# Side-chain swaps in a nanobody against an ATP-cone protein

The target is a bacterial ATP-cone domain-containing protein.

Target sequence: MKKVIKRKGYEEEFNPEKIKIALEKASRDAGETQIFRIVEDVSRIALEFCEDKEIIDSQDIREVILSYLQDKYPKVYQAWIDYDKNIKNK

Starting nanobody, numbered sequentially along the chain: QVQLQESGGGLVQAGGSLRLSCKASGIVSEIRIMTWYRQAPGKERELVALIHKSESRLTVDSVKGRFTISRDNVQNTVYLEMNNLKPEDTAVYYCNARELNRGENYWGQGTQVTVSS

Folding the sequences together gives this model.
Amino acid sequence: MKKVIKRKGYEEEFNPEKIKIALEKASRDAGETQIFRIVEDVSRIALEFCEDKEIIDSQDIREVILSYLQDKYPKVYQAWIDYDKNIKNK
Amino acid sequence: QVQLQESGGGLVQAGGSLRLSCKASGIVSEIRIMTWYRQAPGKERELVALIHKSESRLTVDSVKGRFTISRDNVQNTVYLEMNNLKPEDTAVYYCNARELNRGENYWGQGTQVTVSS
């Protein structure tokens, strides 16, 4: 079972639904119409990144997602970055 | 600024091997992910493999078992070992480096890989 290390240092089981929910929101905020396809494509990359690892840092997963979004879905990337800045800086 | 220089491409017969290199220079301390992409004529650019500064790696399913990404943090160089090459691997291969927090991407010029049957 894959484990994800959170910012606070604790472990929890890897939950791909959290990634899909975040991608869905970012895709809606970006005004995309093919949200399901975007969510499935980016989720696949995240799952493949995690596939052969027992423990992985959640920040590493986030950075891989952002790298892929920036290249392939730049509007979704920008929506994700904008949301993070509004939440993290407040 | 970061500059990327790719090398190692060429013409090879199916079943053959190539090793691509991407040397990063300049202000490289903030690079978190280095990635190989490829783009075949008439197709969208696609991710092939990436390596995170933590040394965690991804190789996409279409090349898994045939391609291996690695890095030398002393030389700031990333490698893509490509084995058992197939004609569908024919593409221009691009190196990319990404900084955290600023969203800056740096691209190499690309190196052509041609696999003949």

All structures and effects described here come from computational prediction, not measurement, and real binding may differ.

## Trial 1: Glu104→Arg and Asn105→Ser

Glu104→Arg and Asn105→Ser, both in CDR3, are predicted to render the binder more potent at binding the target. Position 104 has no stable partner before or after, while position 105 trades a hydrogen bond to target Gln70 for a glancing contact with Asp71. Hydrogen bonds appear elsewhere, including one from binder Tyr37 to target Asp71.

Extra positive charge may suit this acidic surface, but neither swap is tested alone. Both are carried forward.

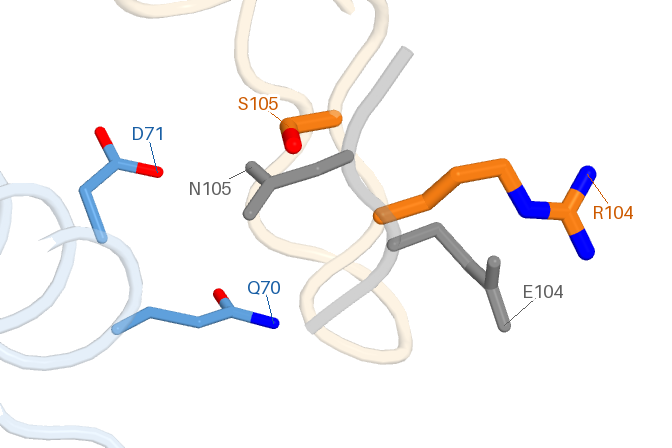
Glu104→Arg and Asn105→Ser with target Gln70 and Asp71, showing old side chains in gray, new ones in orange and target residues in blue. Throughout, dashed lines are the polar contacts of just the one model drawn; the text follows the consensus of the predictions, so the two can differ.

## Trial 2: Arg57→Tyr

Arg57→Tyr registers as a predicted regression from the best design so far. The CDR2 arginine holds target loop residue Asp52 through a salt bridge and a backbone hydrogen bond. Tyrosine makes a backbone bond to target Lys53 instead and cannot replace the charge pair, which may explain the loss. Arg57 stays.

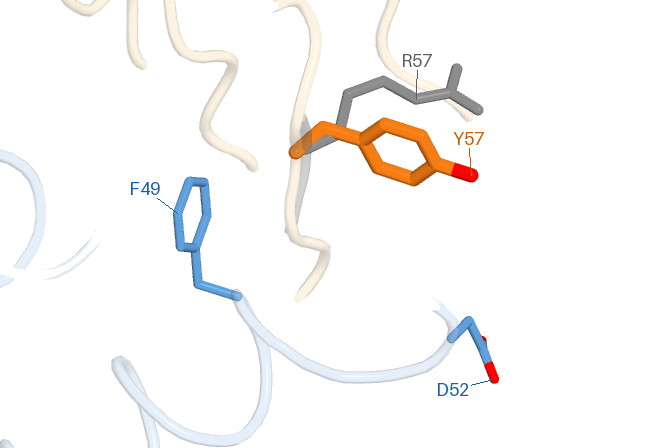
Arg57→Tyr with target Phe49 and Asp52.

## Trial 3: Leu100→Phe and Gly103→Arg

With Leu100→Phe and Gly103→Arg introduced into CDR3, the computed affinity falls. Phenylalanine rests against target Glu63, as leucine does. Arg103, however, only grazes target Gln70, where glycine makes a backbone hydrogen bond. That missing bond is a plausible cause, although the swaps cannot be separated. Neither is kept.

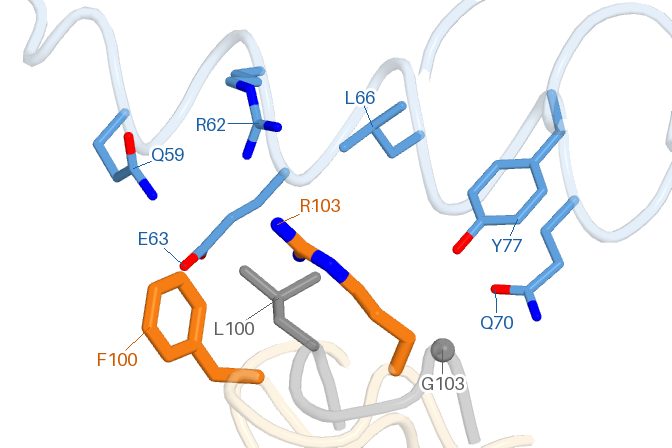
Leu100→Phe and Gly103→Arg with target residues including Glu63, Leu66 and Gln70.

## Trial 4: Ile33→Met, Ser56→Val, Leu58→Phe and Arg98→Phe

This set, spanning all three CDRs, is predicted to be highly unfavorable for binding. Phe98 lies against target Leu66 and Ser67 but lacks arginine's hydrogen bonds to Ser67 and Gln70 and its salt bridge to Asp71. Met33 loses target Glu63 and Phe58 loses target Phe49, while Val56 adds contact with target Lys53.

The binder also shifts, and its Ser54 releases target Asp60. The new hydrophobic groups apparently fail to repay the lost polar bonds, and the set is dropped.

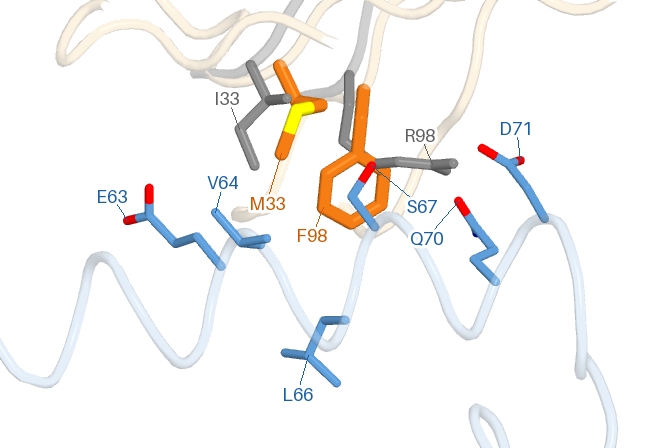
Arg98→Phe and Ile33→Met with target Glu63, Val64, Leu66, Ser67, Gln70 and Asp71.

## Trial 5: His52→Glu

In terms of predicted binding, His52→Glu is a step backward from the best design so far. The CDR2 histidine sits against target Phe49 and Asp60 and hydrogen-bonds to Glu63. Glutamate keeps the packing but brings a negative charge close to both target carboxylates. Repulsion is the likely penalty, and the swap is discarded.

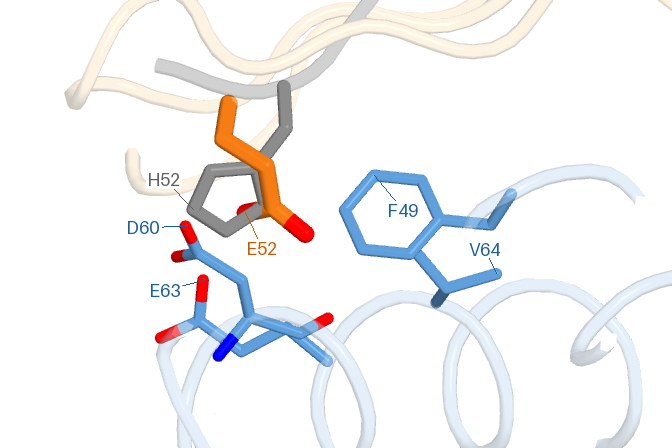
His52→Glu with target Phe49, Asp60, Glu63 and Val64.

## Trial 6: Leu50→Tyr and Leu58→Ile

Under Leu50→Tyr and Leu58→Ile, the interface is expected to become much weaker. Both CDR2 leucines lean on target Phe49, with Leu50 also reaching target Val64 and Leu58 target Glu48. The variant cannot be placed reliably, so its contacts are unknown. A bulkier ring or an earlier branch in the side chain may fit this patch poorly. Both leucines stay.

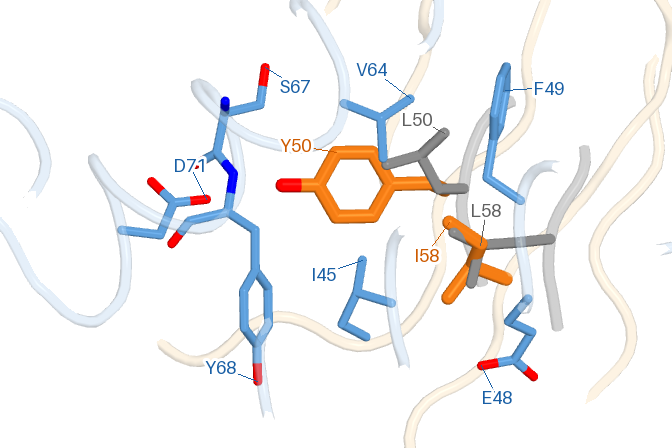
Leu50→Tyr and Leu58→Ile with target residues including Glu48, Phe49 and Val64.

## Trial 7: Arg32→Asn, Ile33→Val, Asn96→Arg and Gly103→Leu

These swaps are predicted to render the binder far less potent. In CDR1, Asn32 replaces the salt bridge to target Glu63 with a hydrogen bond and packing, and Val33 meets target Ser67 instead of Glu63 and Val64. In CDR3, Arg96 gains a salt bridge to target Asp71, while Leu103 reaches target Ile81 but loses the backbone bond to Gln70.

Hydrogen bonds from binder Ser54, Arg57 and Arg98 also disappear, so scattered losses seem to outweigh the new charge pair. Nothing is carried forward.

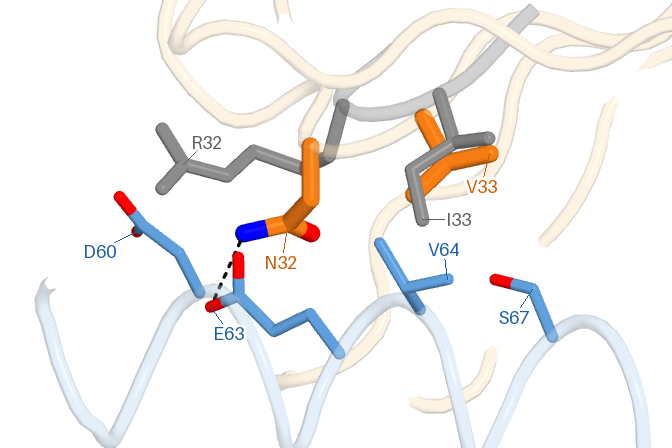
Arg32→Asn and Ile33→Val with target Asp60, Glu63, Val64 and Ser67.

## Trial 8: Arg32→Asp, His52→Asp, Glu55→Thr and Arg57→Lys

This combination marks a large predicted regression from the best design so far. Beforehand, binder Arg32 and His52 both engage target Glu63, Arg57 pairs with target Asp52, and Glu55 merely skims the target loop. No dependable arrangement emerges for the variant. Aspartates facing target Asp60 and Glu63 would probably be repelled, though the other swaps may contribute. All are set aside.

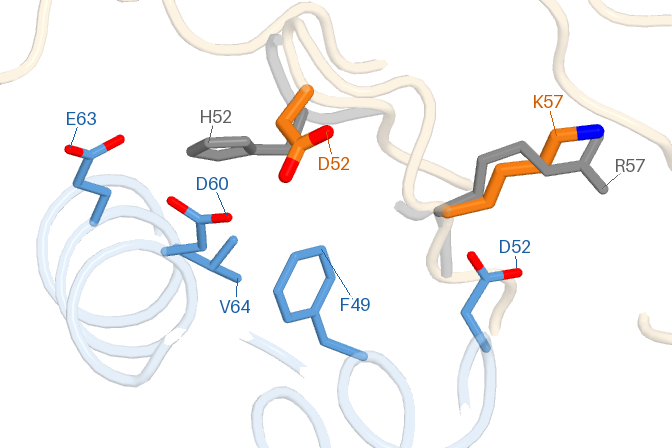
His52→Asp and Arg57→Lys, laid onto the earlier design's pose, with target Phe49, Asp52, Asp60, Glu63 and Val64.

## Trial 9: His52→Val

With His52→Val introduced, the modelled affinity rises. Valine still touches target Asp60, but gives up histidine's contact with Phe49 and hydrogen bond to Glu63. Elsewhere, binder Ile33 gains target Ser67 and binder Leu47 gains target Ile45, while Arg32 exchanges its salt bridge to target Glu63 for packing.

These mixed changes do not clearly explain the gain. A nonpolar side chain may simply cost less to remove from water. Val52 is carried forward.

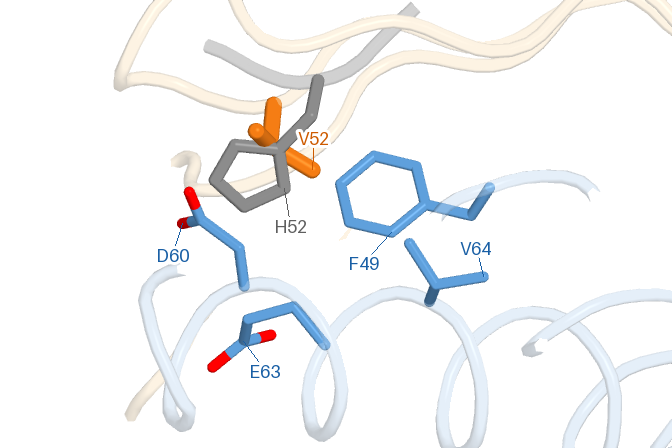
His52→Val with target Phe49, Asp60, Glu63 and Val64.

## Trial 10: Ser54→Gln

Ser54→Gln is predicted to be unfavorable for binding. The CDR2 serine hydrogen-bonds to target Asp60, whereas glutamine finds no lasting partner. Binder Ser56 picks up a bond to that aspartate, apparently without making up the difference. A short hydroxyl side chain seems to match the distance better, and Ser54 stays.

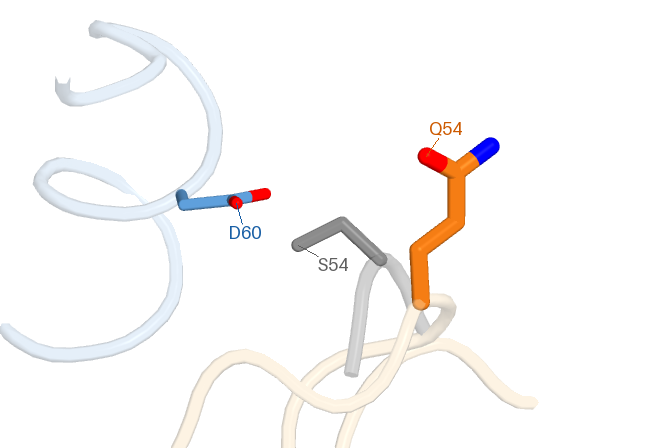
Ser54→Gln with target Asp60.

## Trial 11: Thr35→Ser, Val52→Leu, Ser56→Val and Arg57→Leu

In terms of computed binding, this group is a step backward. Position 35 in CDR1 loses a faint contact with target Ser67, while the swapped CDR2 positions keep their partners. Binder Ile33 moves from target Val64 and Ser67 to Glu63, and binder Arg32 regains its salt bridge. The contacts point to no single cause, and the group is dropped.

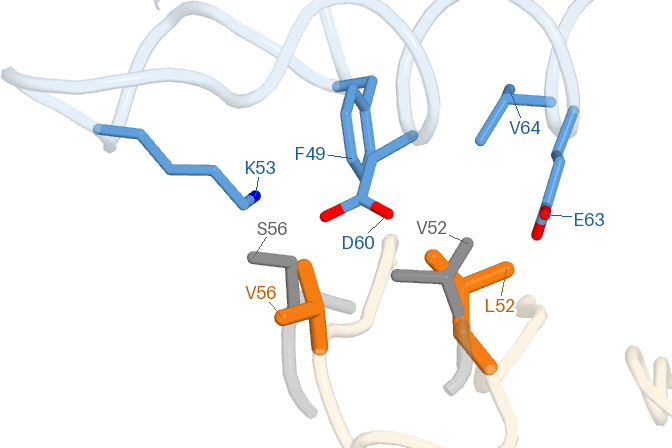
Val52→Leu and Ser56→Val with target Phe49, Lys53, Asp60, Glu63 and Val64.

## Trial 12: Leu58→Tyr and Arg98→Ile

Under Leu58→Tyr and Arg98→Ile, the interface is expected to weaken. Tyr58 preserves the packing against target Glu48 and Phe49 and adds a hydrogen bond to Glu48. In the best design so far, Arg98 forms a salt bridge with target Glu63, lies along Leu66, Ser67 and Tyr77, and hydrogen-bonds to Gln70 and Tyr77.

Isoleucine only rests against target Ser67 and Gln70. Its shorter reach and lack of side-chain donors may account for the decline. Neither swap is kept.

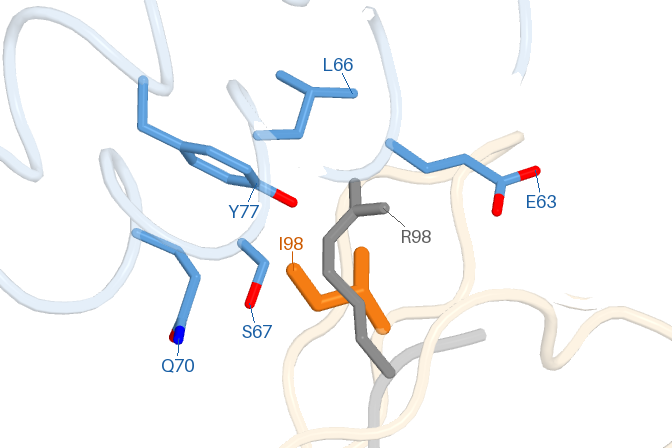
Arg98→Ile with target Glu63, Leu66, Ser67, Gln70 and Tyr77.

## Trial 13: Val52→Leu, Arg57→Ile, Arg98→Trp and Gly103→Ser

Together, these swaps are predicted to render the binder more potent. Leu52 reaches target Phe49 and Val64 as well as Asp60. Trp98 gives up arginine's salt bridge and its hold on target Tyr77, but covers Glu63, Leu66 and Ser67 on the helix and still hydrogen-bonds to Gln70. Ile57 and Ser103 retain the backbone bonds to target Lys53 and Gln70, respectively.

Tryptophan offers both a broad face and a hydrogen-bond donor, which may distinguish it from phenylalanine and isoleucine. Still, no swap is isolated, and Leu52 also appears in the unsuccessful trial 11. All four are carried forward.

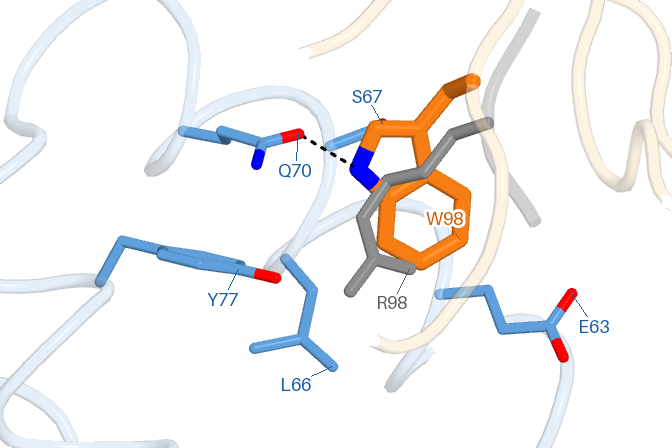
Arg98→Trp with target Glu63, Leu66, Ser67, Gln70 and Tyr77.

## Trial 14: Ser103→Thr

Ser103→Thr amounts to essentially no predicted change from the best design so far. Both residues bond to target Gln70 through the backbone, so the extra methyl group presumably matters little. Ser103 stays.

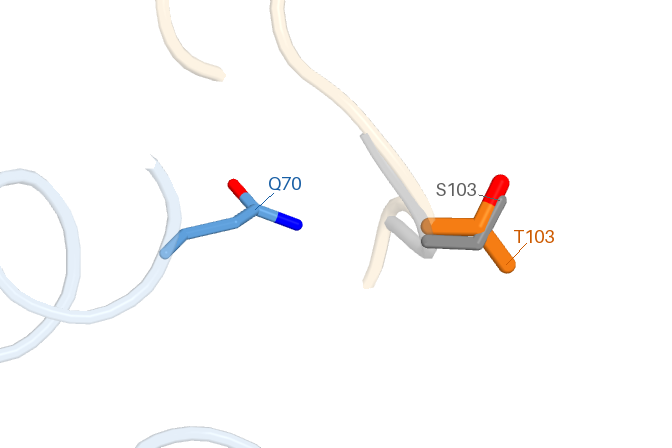
Ser103→Thr with target Gln70.

## Trial 15: Leu58→Glu and Asn101→Arg

With Leu58→Glu and Asn101→Arg introduced, the computed affinity falls steeply. Leu58 nestles against target Glu48 and Phe49, whereas Asn101 in CDR3 only brushes target Tyr77. The variant's placement is too uncertain to interpret. A carboxylate at 58 would plausibly sacrifice hydrophobic packing and repel target Glu48, though Arg101 may share responsibility. Both swaps are discarded.

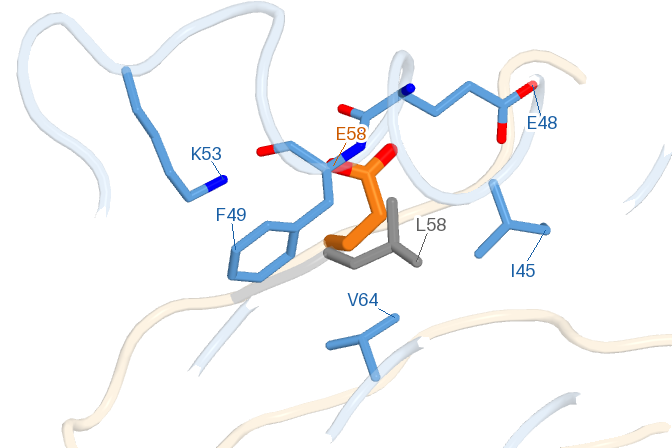
Leu58→Glu with target Ile45, Glu48, Phe49, Lys53 and Val64.

## Trial 16: Leu52→Asn, Ile57→Met, Leu58→Tyr and Trp98→Gln

This set is predicted to be unfavorable for binding. Asn52 gains a hydrogen bond to target Asp60 but loses Val64, Met57 lacks the backbone bond to target Lys53, and Tyr58 leaves target Phe49 for Ile45 and Tyr68. Gln98 scarcely reaches target Glu63, suggesting that a donor without the reach of arginine or tryptophan is insufficient.

The whole binder also shifts, which further blurs the individual effects. The set is dropped.

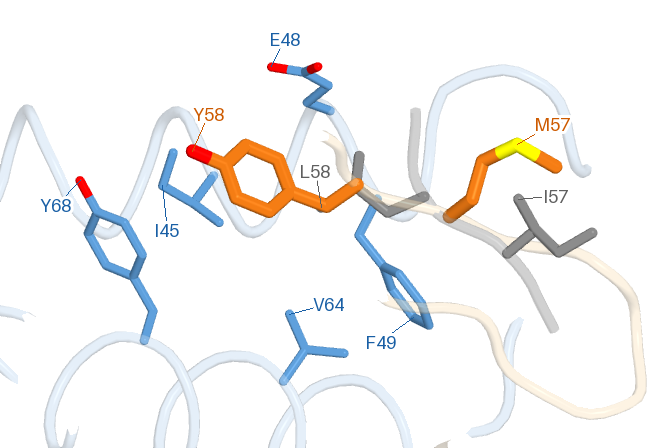
Ile57→Met and Leu58→Tyr with target Ile45, Glu48, Phe49, Val64 and Tyr68.

## Trial 17: Leu52→Ala, Ile57→Thr, Arg102→Ser and Arg104→Glu

In terms of modelled binding, these swaps are a step backward. Ala52 touches target Asp60 but no longer Phe49 or Val64, while Thr57 keeps the backbone bond to target Lys53. In CDR3, position 102 loses its backbone bond to target Gln70, and Glu104 gains a hydrogen bond to that residue. Reduced packing and a more negative binder could both contribute. None of the swaps is kept.

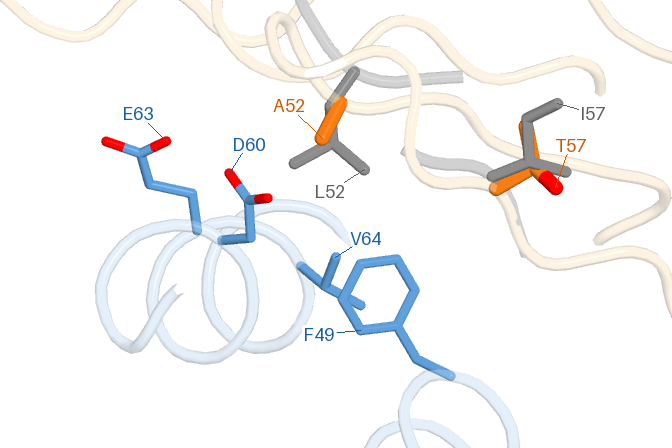
Leu52→Ala and Ile57→Thr with target Phe49, Asp60, Glu63 and Val64.

## The resulting design

The overall best design comes from trial 13: QVQLQESGGGLVQAGGSLRLSCKASGIVSEIRIMTWYRQAPGKERELVALILKSESILTVDSVKGRFTISRDNVQNTVYLEMNNLKPEDTAVYYCNAWELNRSRSYWGQGTQVTVSS

It differs from the start by His52→Leu, Arg57→Ile, Arg98→Trp, Gly103→Ser, Glu104→Arg and Asn105→Ser. Its predicted binding is far better than the starting nanobody's, and its interface is modelled with confidence.

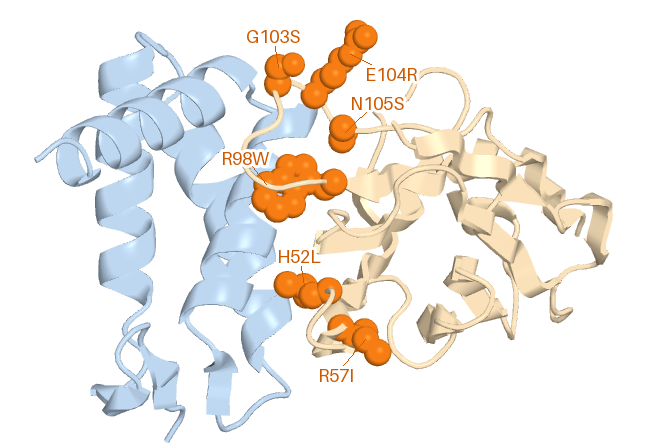
The whole final complex, with the target in pale blue, the binder in pale orange and side chains that differ from the start as orange spheres.

## What this target wants from a binder

The site is largely helical and acidic, with a hydrophobic patch at target Phe49 and Val64. The predictions favor covering that patch with aliphatic CDR2 side chains: leucine at 50 and 58, and valine or leucine at 52. Of these choices, only valine at 52 is supported by an isolated swap. Nearby, they favor a short serine at binder position 54 for target Asp60.

Along the helix, the favored design sets Arg32 and Ile33 against target Glu63. Binder position 98 does best with a large side chain that both packs and donates a hydrogen bond to target Gln70, such as tryptophan or arginine. Small residues at 103 preserve a backbone bond to the same glutamine, while framework Tyr37, Arg45 and Trp107 meet target Asp71.

The predictions argue against acidic side chains at binder position 52 and, on evidence from combined swaps, at 32 and 58. Designs with bulky residues at 103 or aromatic rings at 50, 57 or 58 also fare worse. Overall, they favor close aliphatic packing bordered by hydrogen bonds, without added negative charge facing the target's carboxylates.